Engineer: The target is protein phosphatase 2C from Actinomycetaceae: MDSAIAEAVGPAGARLVIAHAARTDVGRRRVRNEDSWGAAFPAYFVADGMGGNDAGDIASRAVVDAVCGSLELGAFATPALLSEAVSRAAASVCALGAGHRAPGSTLTGVAFQEYRGKPCAAVFNIGDSRTYLLSEGSFEQISVDHSEVQELLDAGCVTDVEARALPRRNVITRALGAGMSGDVAADIFMVPVHCGDRWVICSDGLSGEVTDALIEMIVRHVTDREQATDELIAQALGAGGKDNVTVIIVDVVEASPEWGQPSSGDETVDNDATLSGPTHAGLPSVSAQEGPHAHGVEECHA

The starting minibinder is: MTAEELHERLEELLEEGRFGIDVDVLSEFVAELEEVGADLDAYDREFFLQTYRSRMPPAQSPEIREIEERLARIEGR

Co-folded model of the target and the binder:
């Protein structure tokens, strides 16, 4: 178990207190863990390595090293630095080898940025590892899988239930390295940050074994982040543990100024920080409960 | 329009949702950035580009490809 609390203030005045818990497990079937992860402000992310002959762990580590090396630890990320981090990760993995068995890795996570003094999250994704957000009472996958199955879902050709049963459900369509172009780009999703937000960042060892509904149940009701992380790992292992499993939970303990409220020029948002102060056993410290809804899968039209 | 009005529109976009928007609406946002973006500092311009790219619909079409090319030209200025 890795866990820490970080506090940062951006040059434009955004303030965040971020607490995380991270766990990784080789699973019940694999002998090597080819997942790697990073969890130090401003970035929290998972890389799921692939390739034969131990190449997957080298690839996922190269991703982590490139991302961490491209960002300033303890400071807010910027759009330019995040773009550079992804480009350097792609170049680093591509340099490990070429061809049909070339090393490769996924990448998914969140980097905290600011916009005119307000805290924002840039969710970045390549592959089928996932970033979820519980915010304002709504639980959603923010990243969109780069998989053949996701393409069928987006085209309206299958339902979520049908997708989980497809023979090719594990085929990814974009990755760092793995014989792909070195110019591969991450999807970026920009979201406001609210106090009380809970992020879940994971490899497919979790999402392939445990339903989104069960993930939501655990992260919504288990307030202790280490316990929630442990429970998610335990559920994946209990469901078969077929793959390496990595989970990071990221809690936004304090966030100022808040979105949707005019700044008064006085950071009396300290009163709001009091409301989101130290978590008491069983006591909520969250703000507004209404989150955005997400759905848009249409039937496939042939 | 002014740079301040452009900032207000970006804040509304971020507060209203996380998902892709209609290609015609996105084209209007990009046109505003083309018109006023020279008045933004580099950080803000990069933030706008990142945000508008995050609202791209997933489908491929000539209209989407044109928007991608327009964003690339702004980025290369």
């Amino acid at each position: 178990m890795d866990s820490a609390i970080a506090e940062a203030v951006g040059p434009a005045g955004a303030r965040l207190v971020i607490a995380h818990a991270a766990r990784t497990d080789v699973g019940r079937r694999r002998v090597r863990n080819e997942d790697s992860w990073g969890a130090a402000f401003p970035a929290y992310f998972v890389a799921d390595g692939m390739g034969g002959n131990d190449a997957g762990d080298i690839a996922s580590r190269a991703v982590v090293d490139a991302v961490c090396g491209s960002l300033e630890l303890g400071a807010f990320a910027t759009p330019a630095l995040l773009s550079e981090a992804v480009s350097r990760a792609a170049a680093s993995v591509c340099a490990l080898g070429a061809g049909h068995r070339a090393p490769g890795s996924t990448l998914t996570g969140v980097a905290f940025q600011e916009y005119r003094g307000k805290p924002c999250a840039a969710v970045f994704n390549i592959g089928d590892s996932r970033t979820y957000l519980l915010s304002e009472g709504s639980f959603e996958q923010i990243s969109v899988d780069h998989s053949e199955v996701q393409e069928l879902l987006d085209a309206g050709c299958v339902t979520d239930v049908e997708a989980r049963a497809l023979p090719r459900r594990n085929v990814i369509t974009r990755a760092l390295g793995a014989g792909m172009s070195g110019d591969v780009a991450a999807d970026i999703f920009m979201v406001p940050v609210h106090c009380g937000d809970r992020w879940v960042i994971c490899s497919d060892g979790l999402s392939g074994e445990v339903t989104d509904a069960l993930i939501e149940m655990i992260v919504r009701h288990v307030t202790d982040r280490e316990q929630a992380t442990d429970e998610l790992i335990a559920q994946a292992l209990g469901a078969g543990g077929k793959d390496n499993v990595t989970v990071i939970i990221v809690d936004v303990v304090e966030a100022s100024p808040e979105w949707g409220q005019p700044s008064s020029g006085d950071e009396t948002v300290d009163n709001d920080a009091t409301l989101s102060g130290p978590t008491h056993a069983g006591l909520p410290s969250v703000s507004a409960q209404e989150g955005p809804h997400a759905h848009g899968v249409e039937e496939c039209h042939a | 329009m002014t740079a301040e009005e452009l900032h207000e529109r970006l804040e509304e976009l971020l507060e209203e949702g996380r998902f892709g928007i209609d290609v015609d609406v996105l084209s209007e946002f990009v046109a505003e950035l083309e018109e006023v973006g020279a008045d933004l500092d580099a950080y803000d311009r990069e933030f706008f580009l990142q945000t508008y790219r995050s609202r791209m619909p997933p489908a491929q079409s000539p209209e989407i490809r044109e928007i991608e090319e327009r964003l690339a030209r702004i980025e290369g200025r």

Analyst: All structures and binding effects here are computed predictions, not experimental findings.

Engineer: The first trial mutates the binder with H7Y, F47H and R55Y. What happens?

Analyst: The combination is predicted to destabilize the complex greatly, so the starting sequence remains the working design. Binder H7, in helix 1, originally hydrogen-bonds to target Y115 and R116. In helix 3, F47 packs against target P79, Y115, C120 and M190, and R55 bonds to M190's backbone. The variant has no reliable placement. Polar histidine may suit F47's nonpolar surroundings poorly, but the effects cannot be separated.

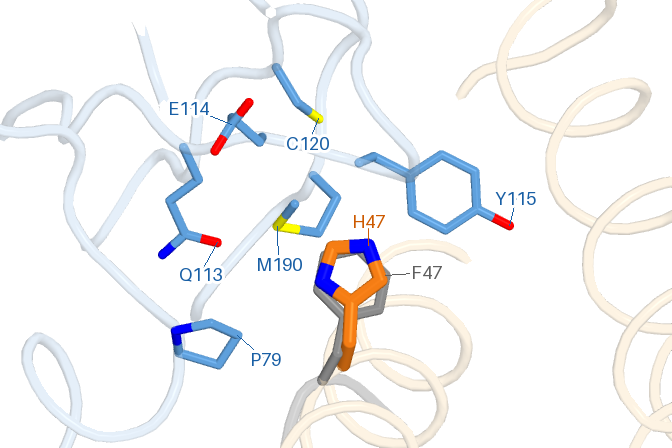
F47H near target P79, Y115, C120 and M190, with the old side chain gray, the new one orange and target residues blue. Each close-up shows one of several predicted models, with close polar atoms joined by dashes; a bond that most other predictions lack is treated as absent in the text.

Engineer: What about Q50M, in helix 3?

Analyst: This is predicted to stabilize the complex, and it enters the working design. Methionine gives up glutamine's hydrogen bond to target Q113 but keeps the packing against P79, I188 and M190, a greasy patch that probably prefers a nonpolar partner. The binder also shifts, bringing its F19 against target F189 and V191.

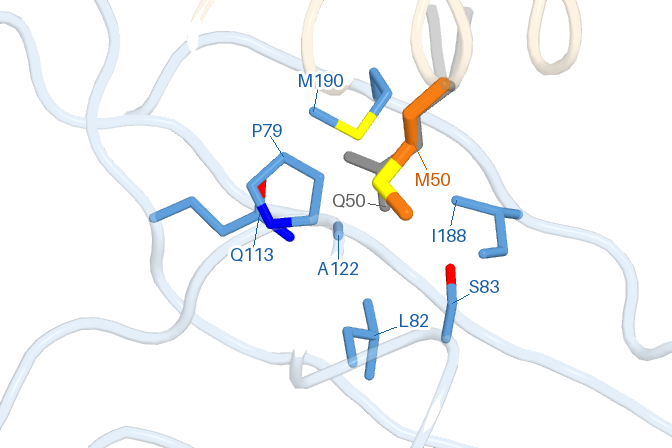
Q50M among target P79, L82, Q113, I188 and M190.

Engineer: And F19P, in the loop after helix 1?

Analyst: The prediction is a less stable complex, so F19 stays. Its ring lies against target I142, F189 and V191, whereas proline makes no lasting contact. Binder F48 also leaves target Y115. Proline's rigid backbone may distort the loop.

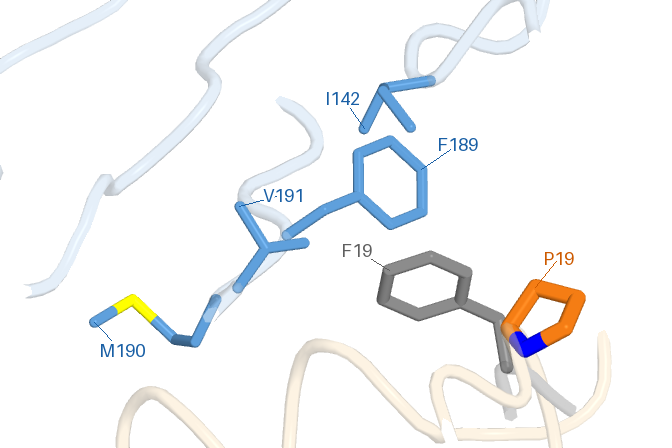
F19P beside target I142, F189 and V191.

Engineer: How do R18Y, G37A and A59H fare together?

Analyst: They are predicted to stabilize the complex, and all are carried forward. Loop residue R18 has no persistent target contact in the preceding design. With the binder repositioned, Y18 hydrogen-bonds to target E140 and packs against I142, F189 and V191, while binder F19 leaves the latter two. Tyrosine's ring and hydroxyl plausibly suit this mixed surface. Positions 37, in helix 2, and 59, in a loop, make no regular target contact before or after, but no mutation can take sole credit.

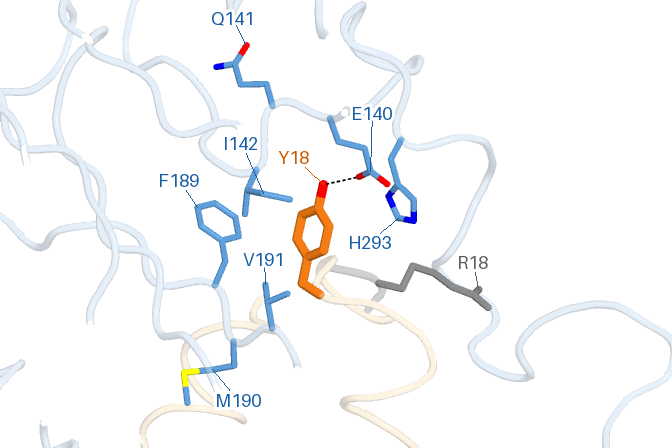
R18Y near target E140, I142, F189 and V191, with the old binder overlaid on the new pose.

Engineer: What does F48E do in helix 3?

Analyst: It is predicted to destabilize the complex severely and is dropped. F48 only grazes target Y115, yet the glutamate variant cannot be placed with confidence. That faint contact explains little. Perhaps a negative charge here disturbs the binder's own packing.

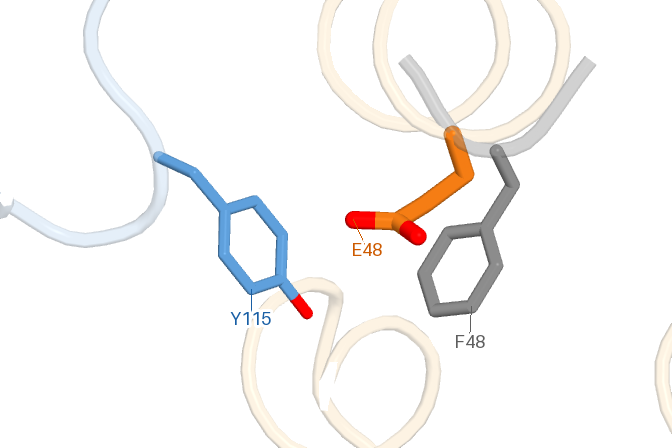
F48E beside target Y115, with the variant overlaid on the earlier pose.

Engineer: Suppose the next trial is M50V.

Analyst: A large destabilization is predicted, so methionine stays. M50 reaches target P79, L82, I188 and M190, while valine retains only I188 and M190. The binder moves, and its Y18 loses the bond to target E140. Being nonpolar seems insufficient here without length.

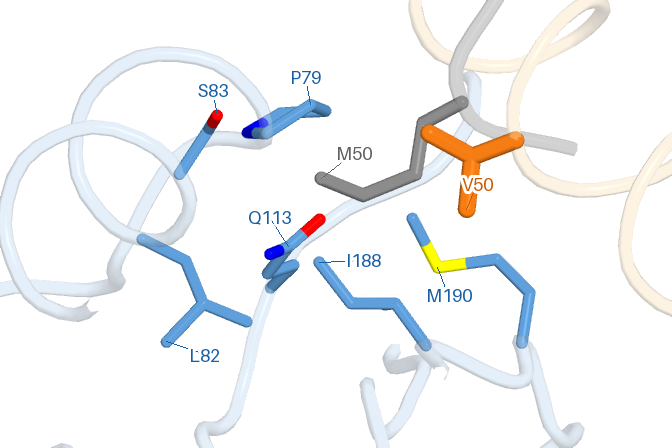
M50V among target P79, L82, I188 and M190.

Engineer: What about F19R in the loop?

Analyst: Arginine is predicted to stabilize the complex and joins the working design. By now F19 merely brushes target H293. R19 has no sustained target contact, and binder H7 loses a hydrogen bond to target R116, so the contacts do not explain the gain.

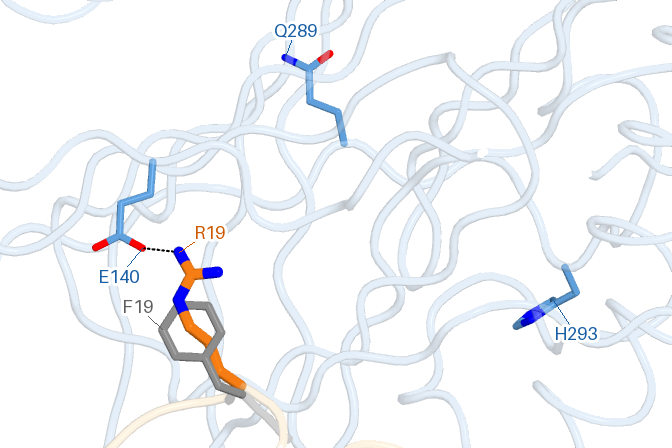
F19R with target E140, Q289 and H293.

Engineer: And L10Q and E15D in helix 1, with F47M?

Analyst: This set is predicted to destabilize the complex sharply and is discarded. Q10 still lies against target Y115, as leucine does. E15 packs on target W259 and bonds to G260's backbone, but the shorter aspartate hardly reaches either. M47 keeps target P79, Y115 and M190 while losing C120. Packing also thins at binder Y18, M50 and S54. Any of the mutations could contribute.

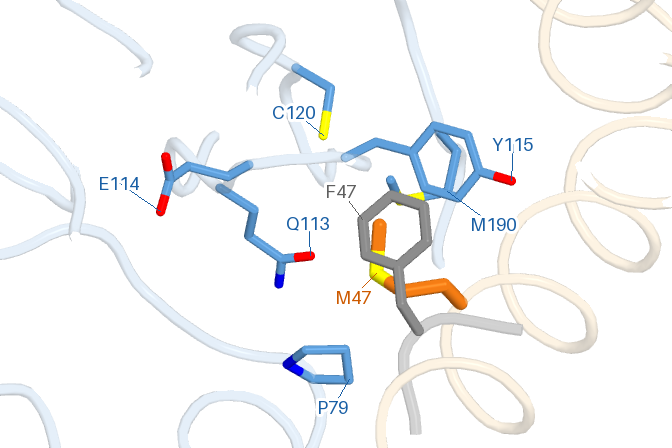
F47M near target P79, Y115, C120 and M190.

Engineer: What comes of Y43F, D44F and F47L, all in helix 3?

Analyst: The complex is predicted to be far less stable, and none is kept. Y43 rests on target T78 and P79 and hydrogen-bonds to E114's backbone, while D44 only skims Y115. Phenylalanine lacks tyrosine's hydroxyl, and leucine may underfill F47's site. Without a dependable pose for the variant, these remain guesses.

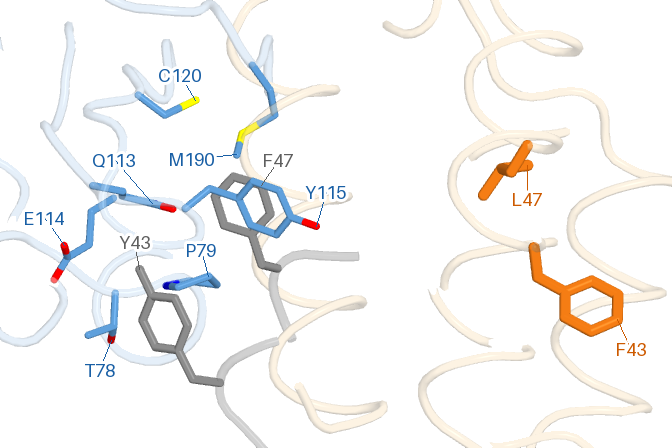
F47L and Y43F near target T78, P79, E114 and Y115, with the variant overlaid on the earlier pose.

Engineer: How about L14I and E16R in helix 1, plus Y18R?

Analyst: Together they are predicted to destabilize the complex strongly, so the working design stands. I14 keeps target P192 and W259 but trades M190 for V191. R18 forms a salt bridge with target E140 but loses tyrosine's packing against I142, F189 and V191. Neither residue at 16 holds a target contact. The binder shifts, and its F47, M50 and T51 lose packing too. The salt bridge apparently cannot offset these losses.

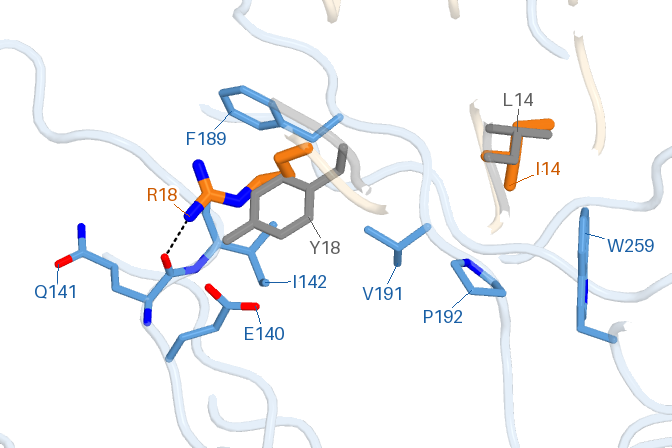
Y18R and L14I near target E140, I142, F189, P192 and W259.

Engineer: And H7L alone?

Analyst: It is predicted to destabilize the complex substantially, so histidine remains. Leucine still packs against target Y115 and R116, but its side chain cannot hydrogen-bond, and the bond to Y115 now involves backbone. As the binder shifts, its E11 gains a salt bridge to target R116, but Y18 loses E140 and F189, and M50 loses L82. Histidine may help hold the overall orientation.

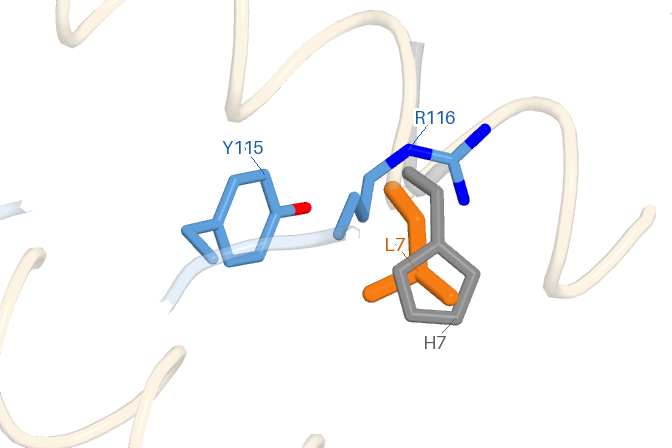
H7L beside target Y115 and R116, with the old binder overlaid on the new pose.

Engineer: What does L14V do?

Analyst: Destabilization is predicted, and leucine stays. Valine keeps target P192 and W259 but loses M190, as isoleucine does. Leucine branches farther from the backbone, which probably lets it span the patch.

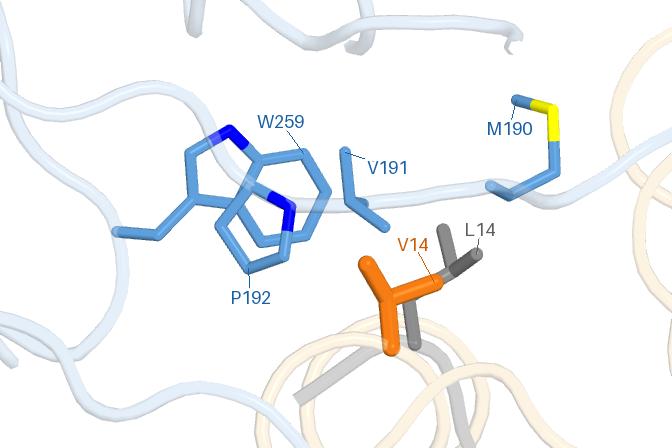
L14V near target M190, P192 and W259.

Engineer: And F48M?

Analyst: Predicted stability is essentially unchanged, so F48 is retained. Methionine grazes target Y115 just as phenylalanine does, and binder E11 gains a salt bridge to target R116 without evident benefit. Given the glutamate result, nonpolar character may matter more here than a ring.

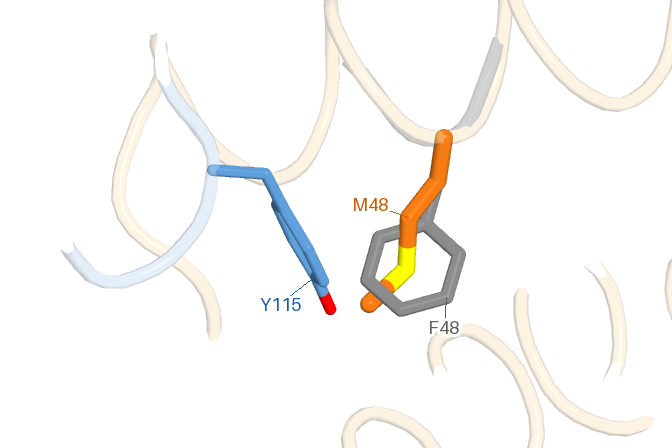
F48M beside target Y115.

Engineer: What about T51F, in helix 3?

Analyst: This mutation is predicted to destabilize the complex and is left out. Both side chains pack against target M190. Binder L14 and S54 gain contacts, while E11 switches its salt bridge from target K118 to R116. The bulky ring may crowd the interface, though the contacts give no clear cause.

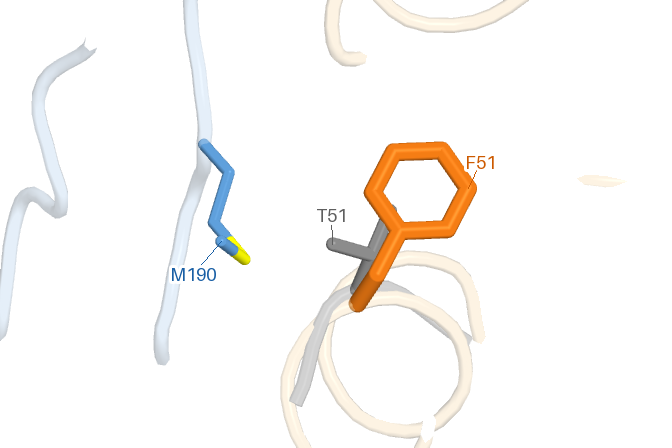
T51F beside target M190.

Engineer: And T51V?

Analyst: No appreciable change in stability is predicted, and threonine stays. Similarly sized valine packs against target M190 too, suggesting that size matters more than the hydroxyl.

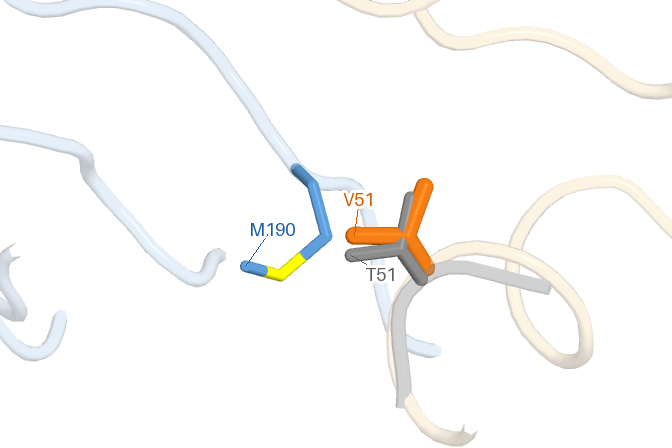
T51V beside target M190.

Engineer: What happens with E4I, L14I and E46I?

Analyst: They are predicted to destabilize the complex heavily and are not adopted. Binder E4, in helix 1, forms a salt bridge with target R116 that isoleucine cannot make. L14 normally packs against target M190, P192 and W259, and E46, in helix 3, against P79. The variant's placement is too uncertain to show new contacts or assign blame.

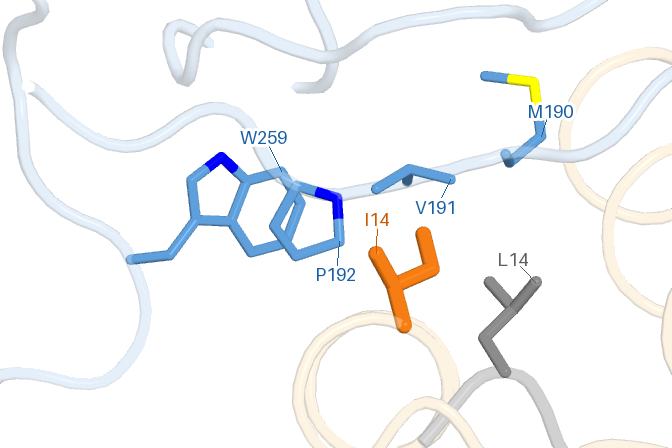
L14I near target M190, P192 and W259.

Engineer: Which design comes out best?

Analyst: The one carrying R18Y, F19R, G37A, Q50M and A59H, with a confidently modelled interface and a complex predicted to be much more stable than the starting one: MTAEELHERLEELLEEGYRGIDVDVLSEFVAELEEVAADLDAYDREFFLMTYRSRMPPHQSPEIREIEERLARIEGR

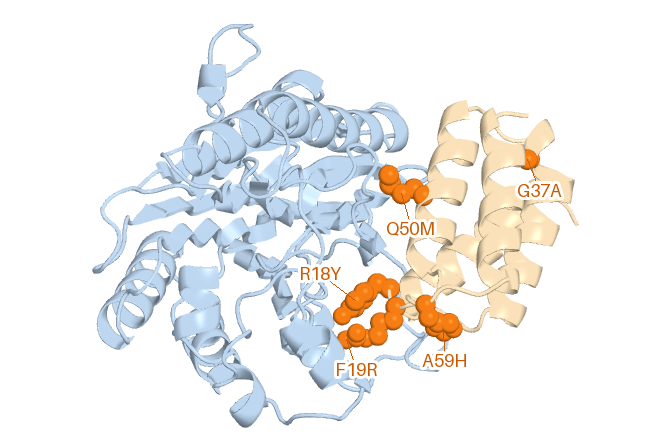
The whole final complex, with the target pale blue, the binder pale orange and side chains that differ from the start as orange spheres.

Engineer: What does this target want from a binder?

Analyst: The predictions favor nonpolar packing around target P79, Y115 and M190, edged by polar contacts. Single mutations support long, nonpolar methionine at binder position 50, leucine at 14, hydrogen-bonding histidine at 7, a nonpolar residue at 48 and a compact one at 51. Arginine is favored at 19, for unclear reasons.

Less directly, they favor aromatic F47 in the center, Y18 joining target E140 to the F189 patch, Y43 against target T78 and P79, and L10 against target Y115. Binder glutamates 4, 11 and 15 meet target R116, K118 and W259, respectively. None of these positions is tested alone.

The predictions argue against valine at 14 or 50, leucine at 7, proline at 19, glutamate at 48 and a bulky ring at 51.